# Side-chain edits in a minibinder against a Thermoprotei transposase

The starting design is an 82-residue minibinder that meets its target, a Thermoprotei transposase or possibly one domain of it, through its second and third helices and the loop between them. All structures and binding changes described here are computational predictions, not experimental observations.

Target sequence: MSKVRIIDGYRRILAVQREYVEELKEYNNLVKKFGFYLKPTHVVSVKGKKYIYHGRYWWKITYVREHGKTKVKWKYVGKDVPRGLPQPPRNPLKGLNYMREGNDVILNLDSFSKFKHIFYGLKLVIKE

Starting binder sequence: MEEKLEELKKLMKKVQDKNEEVKNVVDLVLMVLDQDSDVIRLFIKYQIKKLKDIMKKYGKDEDIEKVIKLAKSIIDELKKQQ

Predicted complex (target, then binder):
């Protein structure tokens, strides 16, 4: 499948995400009081390569007593907003997935088409 | 090549308001016309497939067929420059 490298594309992704991260921080300060945390990305490392998935990744913070000590456990609970919590701020990058190489990103043509406006003016190089 | 690219821009602007899927194709093609020729060729080739699918979904359109014909001519000319 055809892929493109977007020169400096990661810097653009960070620039778009900056405002969202501030809104998300305020939202997470609220939902942490109910034992939840919303991560905006999932990162997978395979053979030294980083694959980044933008979305909604909910975690539940639980406290368990073991041998008289309280331990913090994190449990992934899915992509759906937990019952009773307000709606999170919209992630403008939801569904954007790519391989990161330094400041560049590599993704397929469909993904580029969906997010083309954040990469306006950047140089593209065919991958393969 | 510049004359064909300008004609393509005119034809694409003529069809861009037919539906949202055509608008997306037009926006993408116009966005990549300043890239290297191999990138332009790859993207136009991909968008020709999208335009054919759009016509299967919404019916044949004489202006979209003209865009496809010109786009194929541009691809062929860009290929000869390689």
């Amino acid at each position: 499948m055809s892929k493109v490298r977007i020169i400096d594309g990661y810097r653009r992704i960070l620039a778009v995400q900056r405002e969202y991260v501030e809104e998300l921080k305020e939202y997470n300060n609220l939902v942490k009081k109910f034992g939840f945390y919303l991560k905006p990305t999932h990162v997978v490392s395979v053979k030294g390569k980083k694959y980044i998935y933008h979305g909604r990744y909910w975690w539940k913070i639980t406290y368990v007593r073991e041998h008289g000590k309280t331990k913090v456990k994190w449990k992934y609970v899915g992509k759906d907003v937990p019952r009773g919590l307000p709606q999170p701020p919209r992630n403008p990058l939801k569904g954007l997935n790519y391989m990161r190489e330094g400041n560049d990103v590599i993704l397929n043509l469909d993904s580029f088409s969906k997010f083309k406006h954040i990469f306006y003016g950047l140089k593209l190089v065919i991958k393969e | 090549m510049e004359e064909k690219l300008e004609e393509l821009k005119k034809l694409m602007k003529k069809v861009q308001d037919k539906n949202e899927e055509v608008k997306n194709v037009v926006d993408l093609v116009l966005m990549v016309l300043d890239q290297d020729s191999d990138v332009i060729r790859l993207f136009i080739k991909y968008q020709i497939k999208k335009l054919k699918d759009i016509m299967k979904k919404y019916g044949k359109d004489e202006d979209i067929e003209k865009v496809i014909k010109l786009a194929k001519s541009i691809i062929d000319e860009l290929k000869k420059q390689q």

Helix 2 of the binder lies against a target helix bearing Phe112 and Lys116. The loop meets the target backbone at Leu122 and Leu124, while helix 3 covers a hydrophobic patch around Leu109, Leu124 and Ile126 and reaches the target's Asp110. Each candidate is compared with the parent sequence, the best design up to that point.

## Helix 2 and the adjoining loop

The first candidate, M31Q, replaces a binder methionine resting against the target's Phe112, Lys116 and Tyr120. The edit is predicted to strengthen binding and enters the parent sequence. Gln31 gives up Phe112 but keeps the other contacts and hydrogen-bonds to the Lys116 backbone, while binder Leu28 gains contact with target Ser113. An amide of similar reach to methionine probably helps by satisfying an exposed backbone group.

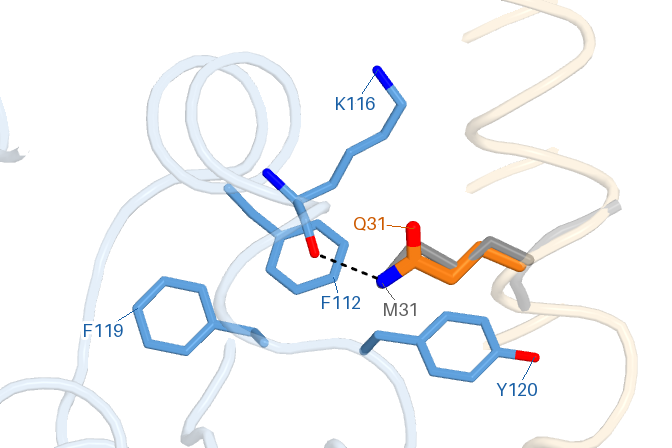
M31Q near target Phe112, Lys116, Phe119 and Tyr120, with the old side chain gray, the new one orange and target residues blue. Only one of the repeated predictions is pictured each time, with dashes for its possible hydrogen bonds; a bond that most other predictions lack is treated as absent in the text.

In the binder loop, D36G removes an aspartate that forms a salt bridge with target Lys123. This candidate ranks far lower and cannot be placed reliably on the target. Glycine offers no charge and may also loosen the loop.

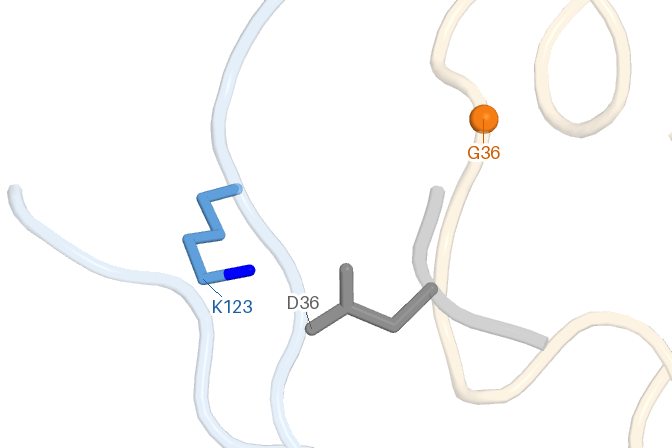
D36G, overlaid on the parent's pose, beside target Lys123.

Q35D alters the neighboring glutamine, which hydrogen-bonds to the target backbone at Leu122 and Leu124 and leans on Lys123 and Leu124. The calculation strongly disfavors it, leaving the binding mode uncertain. Aspartate is shorter and lacks an amide donor, so it probably cannot reproduce the backbone pairing.

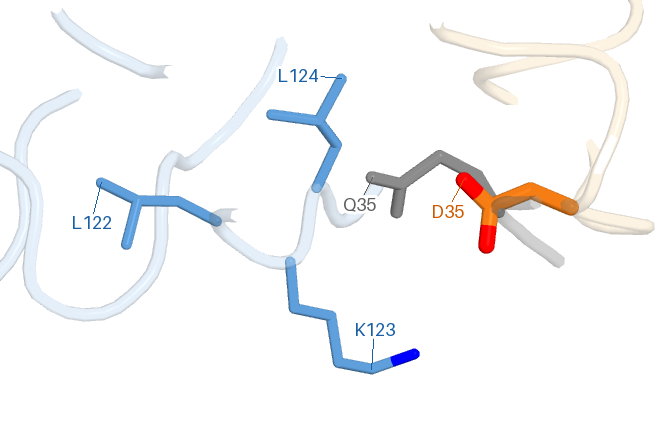
Q35D, overlaid on the parent's pose, with target Leu122, Lys123 and Leu124.

## Contacts along the target helix

K50H exchanges the helix 3 lysine that forms a salt bridge with target Asp110. The modelled interaction gets weaker. His50 only grazes Asp110, and binder Leu28 loses target Ser113, although binder Val39 gains target Ile126. A shorter, mostly neutral side chain is likely a poor substitute in this ion pair.

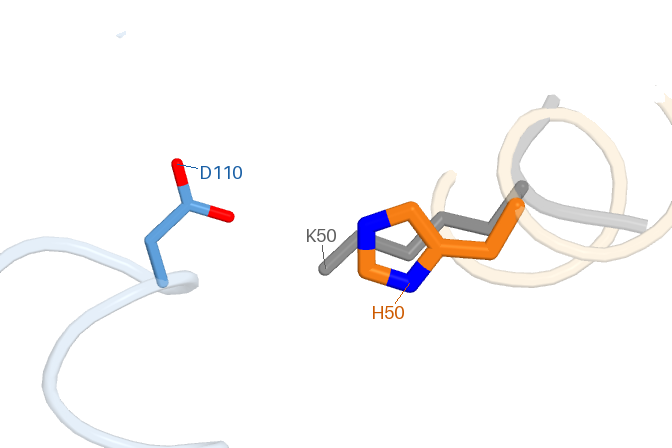
K50H and target Asp110.

On helix 2, L28Q replaces a leucine lying against the target's Phe112, Ser113 and Lys116. Binding is predicted to weaken greatly, and no dependable arrangement emerges. Glutamine's long, flexible polar side chain may fit this space badly.

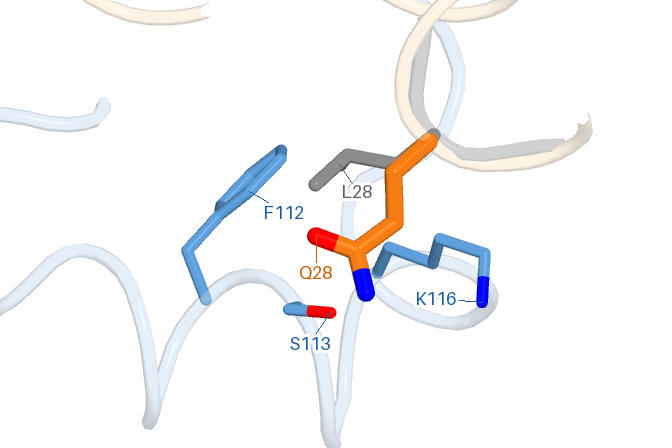
L28Q, overlaid on the parent's pose, with target Phe112, Ser113 and Lys116.

Y46F removes the hydroxyl from a binder tyrosine that contacts target Leu109 and Asp110 and hydrogen-bonds to the latter. The candidate ranks lower. Phe46 still touches both residues, and binder Val39 picks up target Ile126, but the hydrogen bond is gone. The target's carboxylate appears to need a donor here.

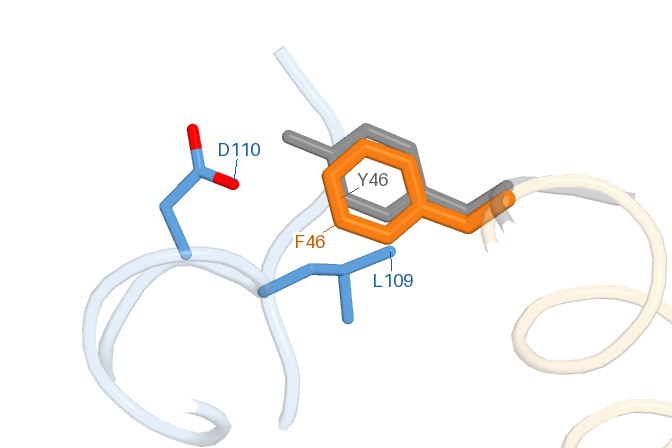
Y46F with target Leu109 and Asp110.

D27S shortens a helix 2 aspartate that only brushes target Lys116. The edit is predicted to destabilize the complex severely, with no trustworthy placement of the binder. So marginal a contact does not explain so large a change.

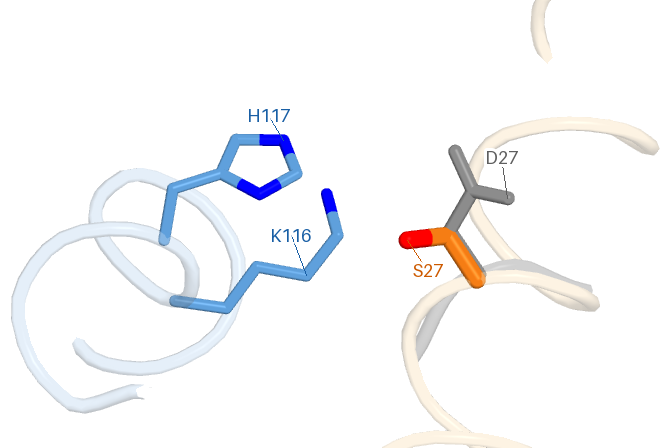
D27S near target Lys116 and His117.

Y46H puts histidine in place of the binder tyrosine that touches target Leu109 and hydrogen-bonds to Asp110. The modelled interaction gets much stronger, and the parent sequence now carries M31Q/Y46H. His46 keeps the Leu109 contact and the hydrogen bond but no longer presses against Asp110. A smaller ring may supply the donor with less crowding, though the contacts alone do not account for the size of the gain.

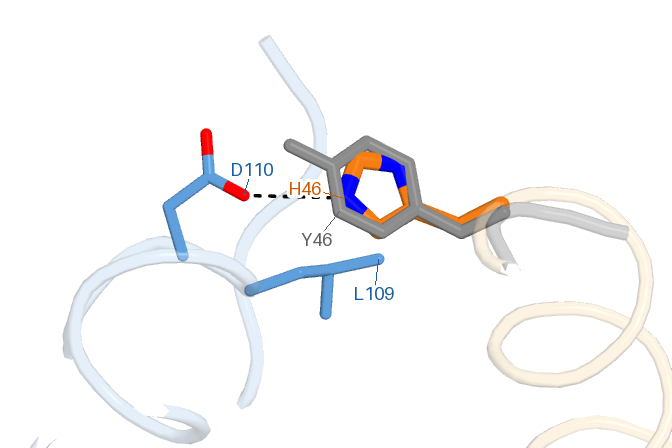
Y46H with target Leu109 and Asp110.

## The loop and its flanking helices

Q35G removes the binder side chain that hydrogen-bonds to the target backbone at Leu122 and Leu124. It ranks far below the parent sequence, and its position on the target is unresolved. Glycine can replace neither those bonds nor the packing against Lys123 and Leu124.

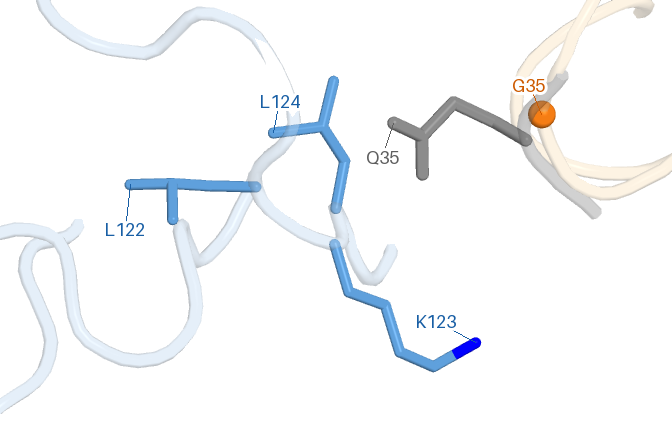
Q35G, overlaid on the parent's pose, with target Leu122, Lys123 and Leu124.

D36R reverses the charge of the binder aspartate paired with target Lys123. The calculation heavily disfavors this edit and yields no reliable complex. Arginine may repel the lysine, but since glycine also fares badly, loss of the acidic partner is the simpler inference.

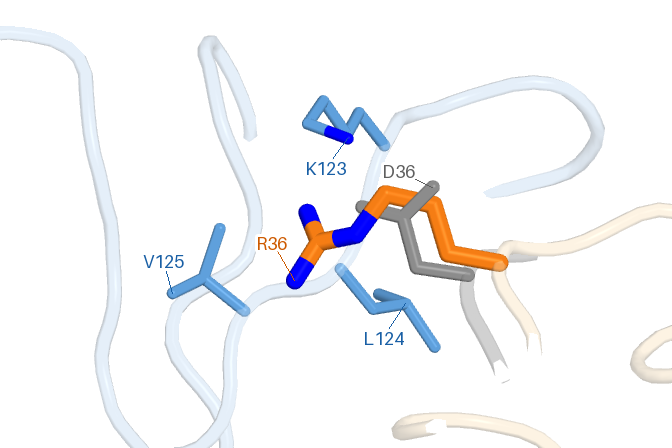
D36R, overlaid on the parent's pose, with target Lys123, Leu124 and Val125.

With K50R, arginine replaces the binder lysine that pairs with target Asp110. Predicted binding weakens sharply. Arg50 loses the salt bridge and makes only glancing contact with target Ser113. Positive charge alone seems insufficient, and lysine's particular shape and reach probably matter.

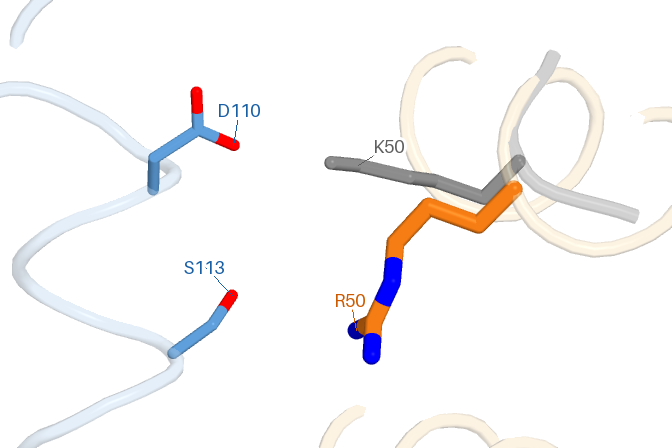
K50R with target Asp110 and Ser113.

D27N turns the binder aspartate at the fringe of target Lys116 into an amide. The candidate ranks much lower and has no well-defined binding mode. Charge is lost, but the faint original contact gives little support for that as the cause.

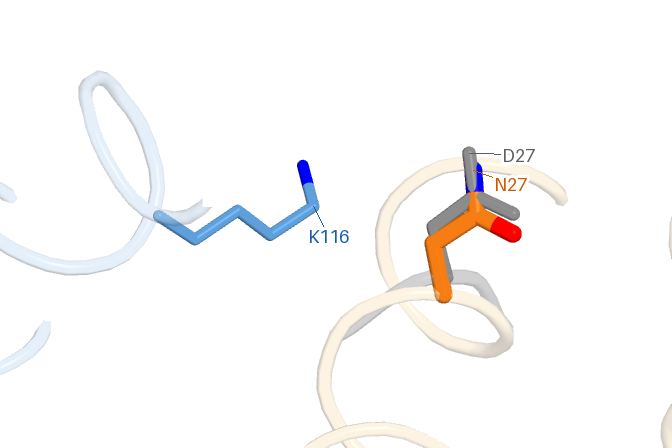
D27N near target Lys116.

Q35N trims a methylene from the binder glutamine bonded to the target backbone at Leu122 and Leu124. The edit is predicted to destabilize the complex greatly, leaving its geometry in doubt. Asparagine retains the amide, so together with the aspartate and glycine results, this suggests that glutamine's length is needed.

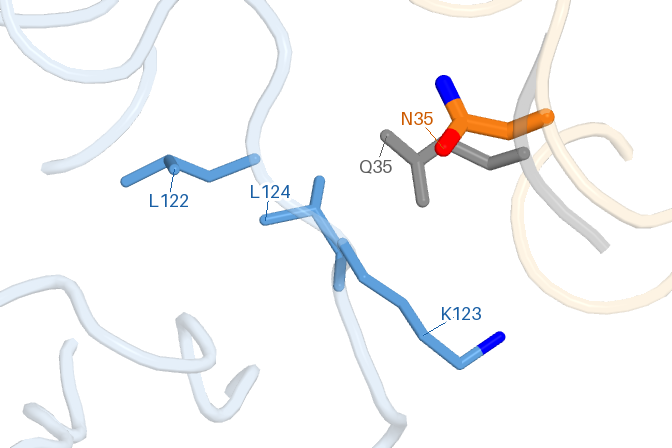
Q35N, overlaid on the parent's pose, with target Leu122, Lys123 and Leu124.

## The surfaces around target Phe112 and Lys116

D27E lengthens the binder aspartate that skims target Lys116. Predicted binding is essentially unchanged, and the parent sequence keeps Asp27. Glu27 does form a salt bridge with Lys116, but the costs of shedding water and ordering a flexible side chain may cancel the benefit.

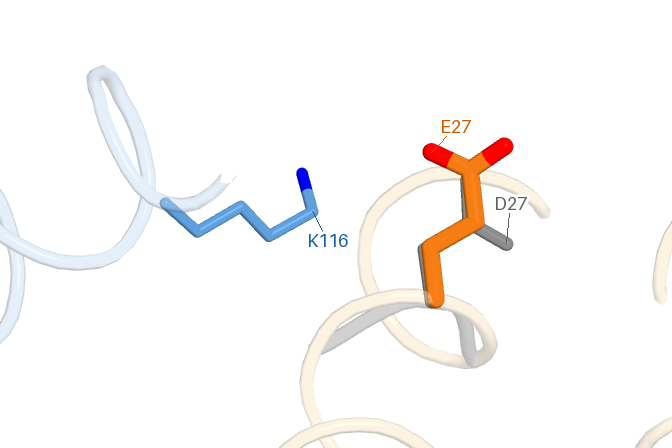
D27E and target Lys116.

F43L replaces the helix 3 phenylalanine nestled among the target's Val4, Leu109, Phe112 and Leu124. The modelled interaction gets weaker. Leu43 retains only Phe112, which binder Val32 now also touches. Leucine is hydrophobic but apparently too small to span the patch.

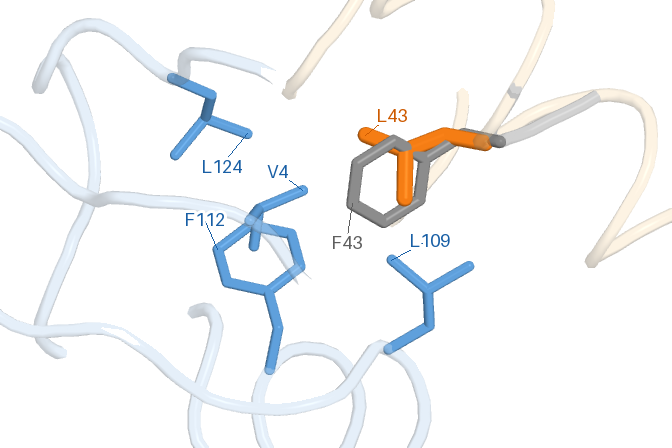
F43L with target Val4, Leu109, Phe112 and Leu124.

D27S is tested again, now with His46 in the parent sequence, where Asp27 still only brushes target Lys116. This time it ranks about level and is not carried forward. Ser27 makes a similarly faint contact, so a negative charge does not appear essential. The contrast with the earlier serine result may reflect the changed background or variability in the prediction.

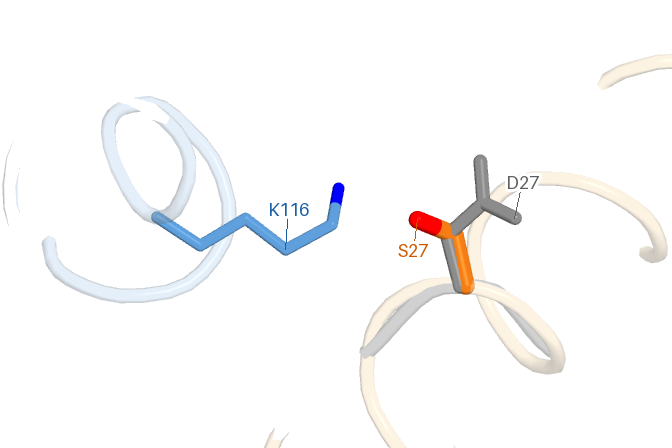
D27S near target Lys116.

L28T substitutes threonine for the binder leucine against target Phe112, Ser113 and Lys116. The edit is favored by the calculation and joins the parent sequence. Thr28 leaves Phe112, stays against Ser113 and Lys116, and hydrogen-bonds to Ser113. Nearby on the binder, Asn24 gains a hydrogen bond to Lys116, Asp27 settles against that lysine, and Val32 meets Phe112. Unlike glutamine, compact threonine may let the helices sit closer while placing a polar group within reach of the serine.

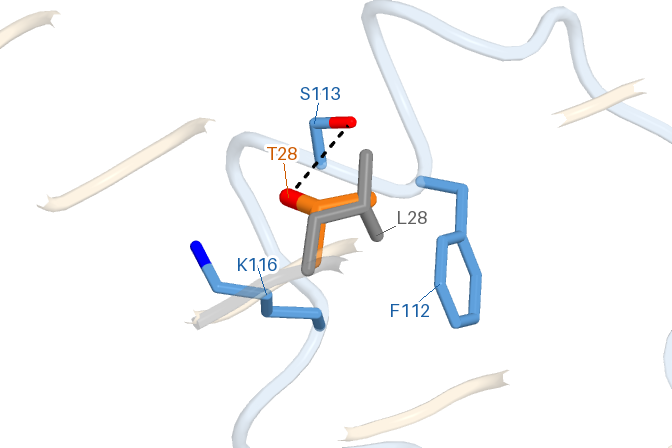
L28T with target Phe112, Ser113 and Lys116.

## The complete interface

The best design carries L28T/M31Q/Y46H. It ranks far higher than the starting design, and its interface is predicted with confidence.

Final binder sequence: MEEKLEELKKLMKKVQDKNEEVKNVVDTVLQVLDQDSDVIRLFIKHQIKKLKDIMKKYGKDEDIEKVIKLAKSIIDELKKQQ

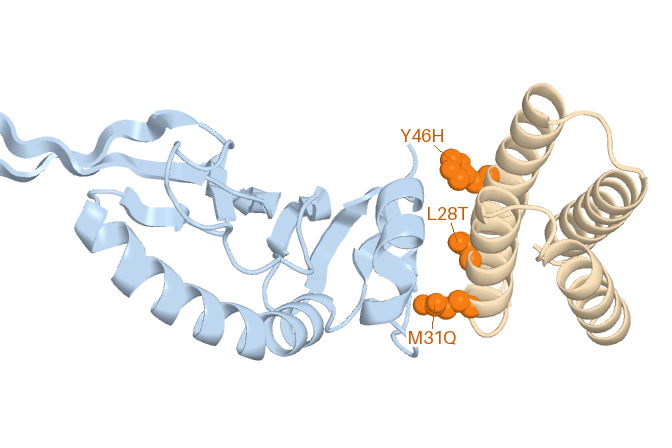
The final complex, with the target pale blue, the binder pale orange and side chains that differ from the start as orange spheres.

The predictions favor a hydrophobic center bordered by polar side chains of well-matched length. At the center, binder position 43 does better with phenylalanine than leucine against target Val4, Leu109, Phe112 and Leu124. Binder Val39 and Leu42 extend this surface, though neither is varied here.

In the binder loop, the calculation favors Gln35 for reaching the target backbone and acidic Asp36 opposite target Lys123. Facing target Asp110, it prefers a hydrogen-bonding ring at binder position 46, histidine over tyrosine, and lysine at 50. On helix 2, it prefers small, hydroxyl-bearing Thr28 beside target Ser113 and the amide of Gln31 at the target's Lys116 backbone.

The predictions argue against shortening binder residue 35, removing or reversing the charge at 36, dropping the donor at 46, placing glutamine at 28, or exchanging Lys50 for histidine or arginine. Binder position 27 follows no simple rule: asparagine is disfavored, serine is inconsistent, and glutamate adds a salt bridge without improving predicted binding.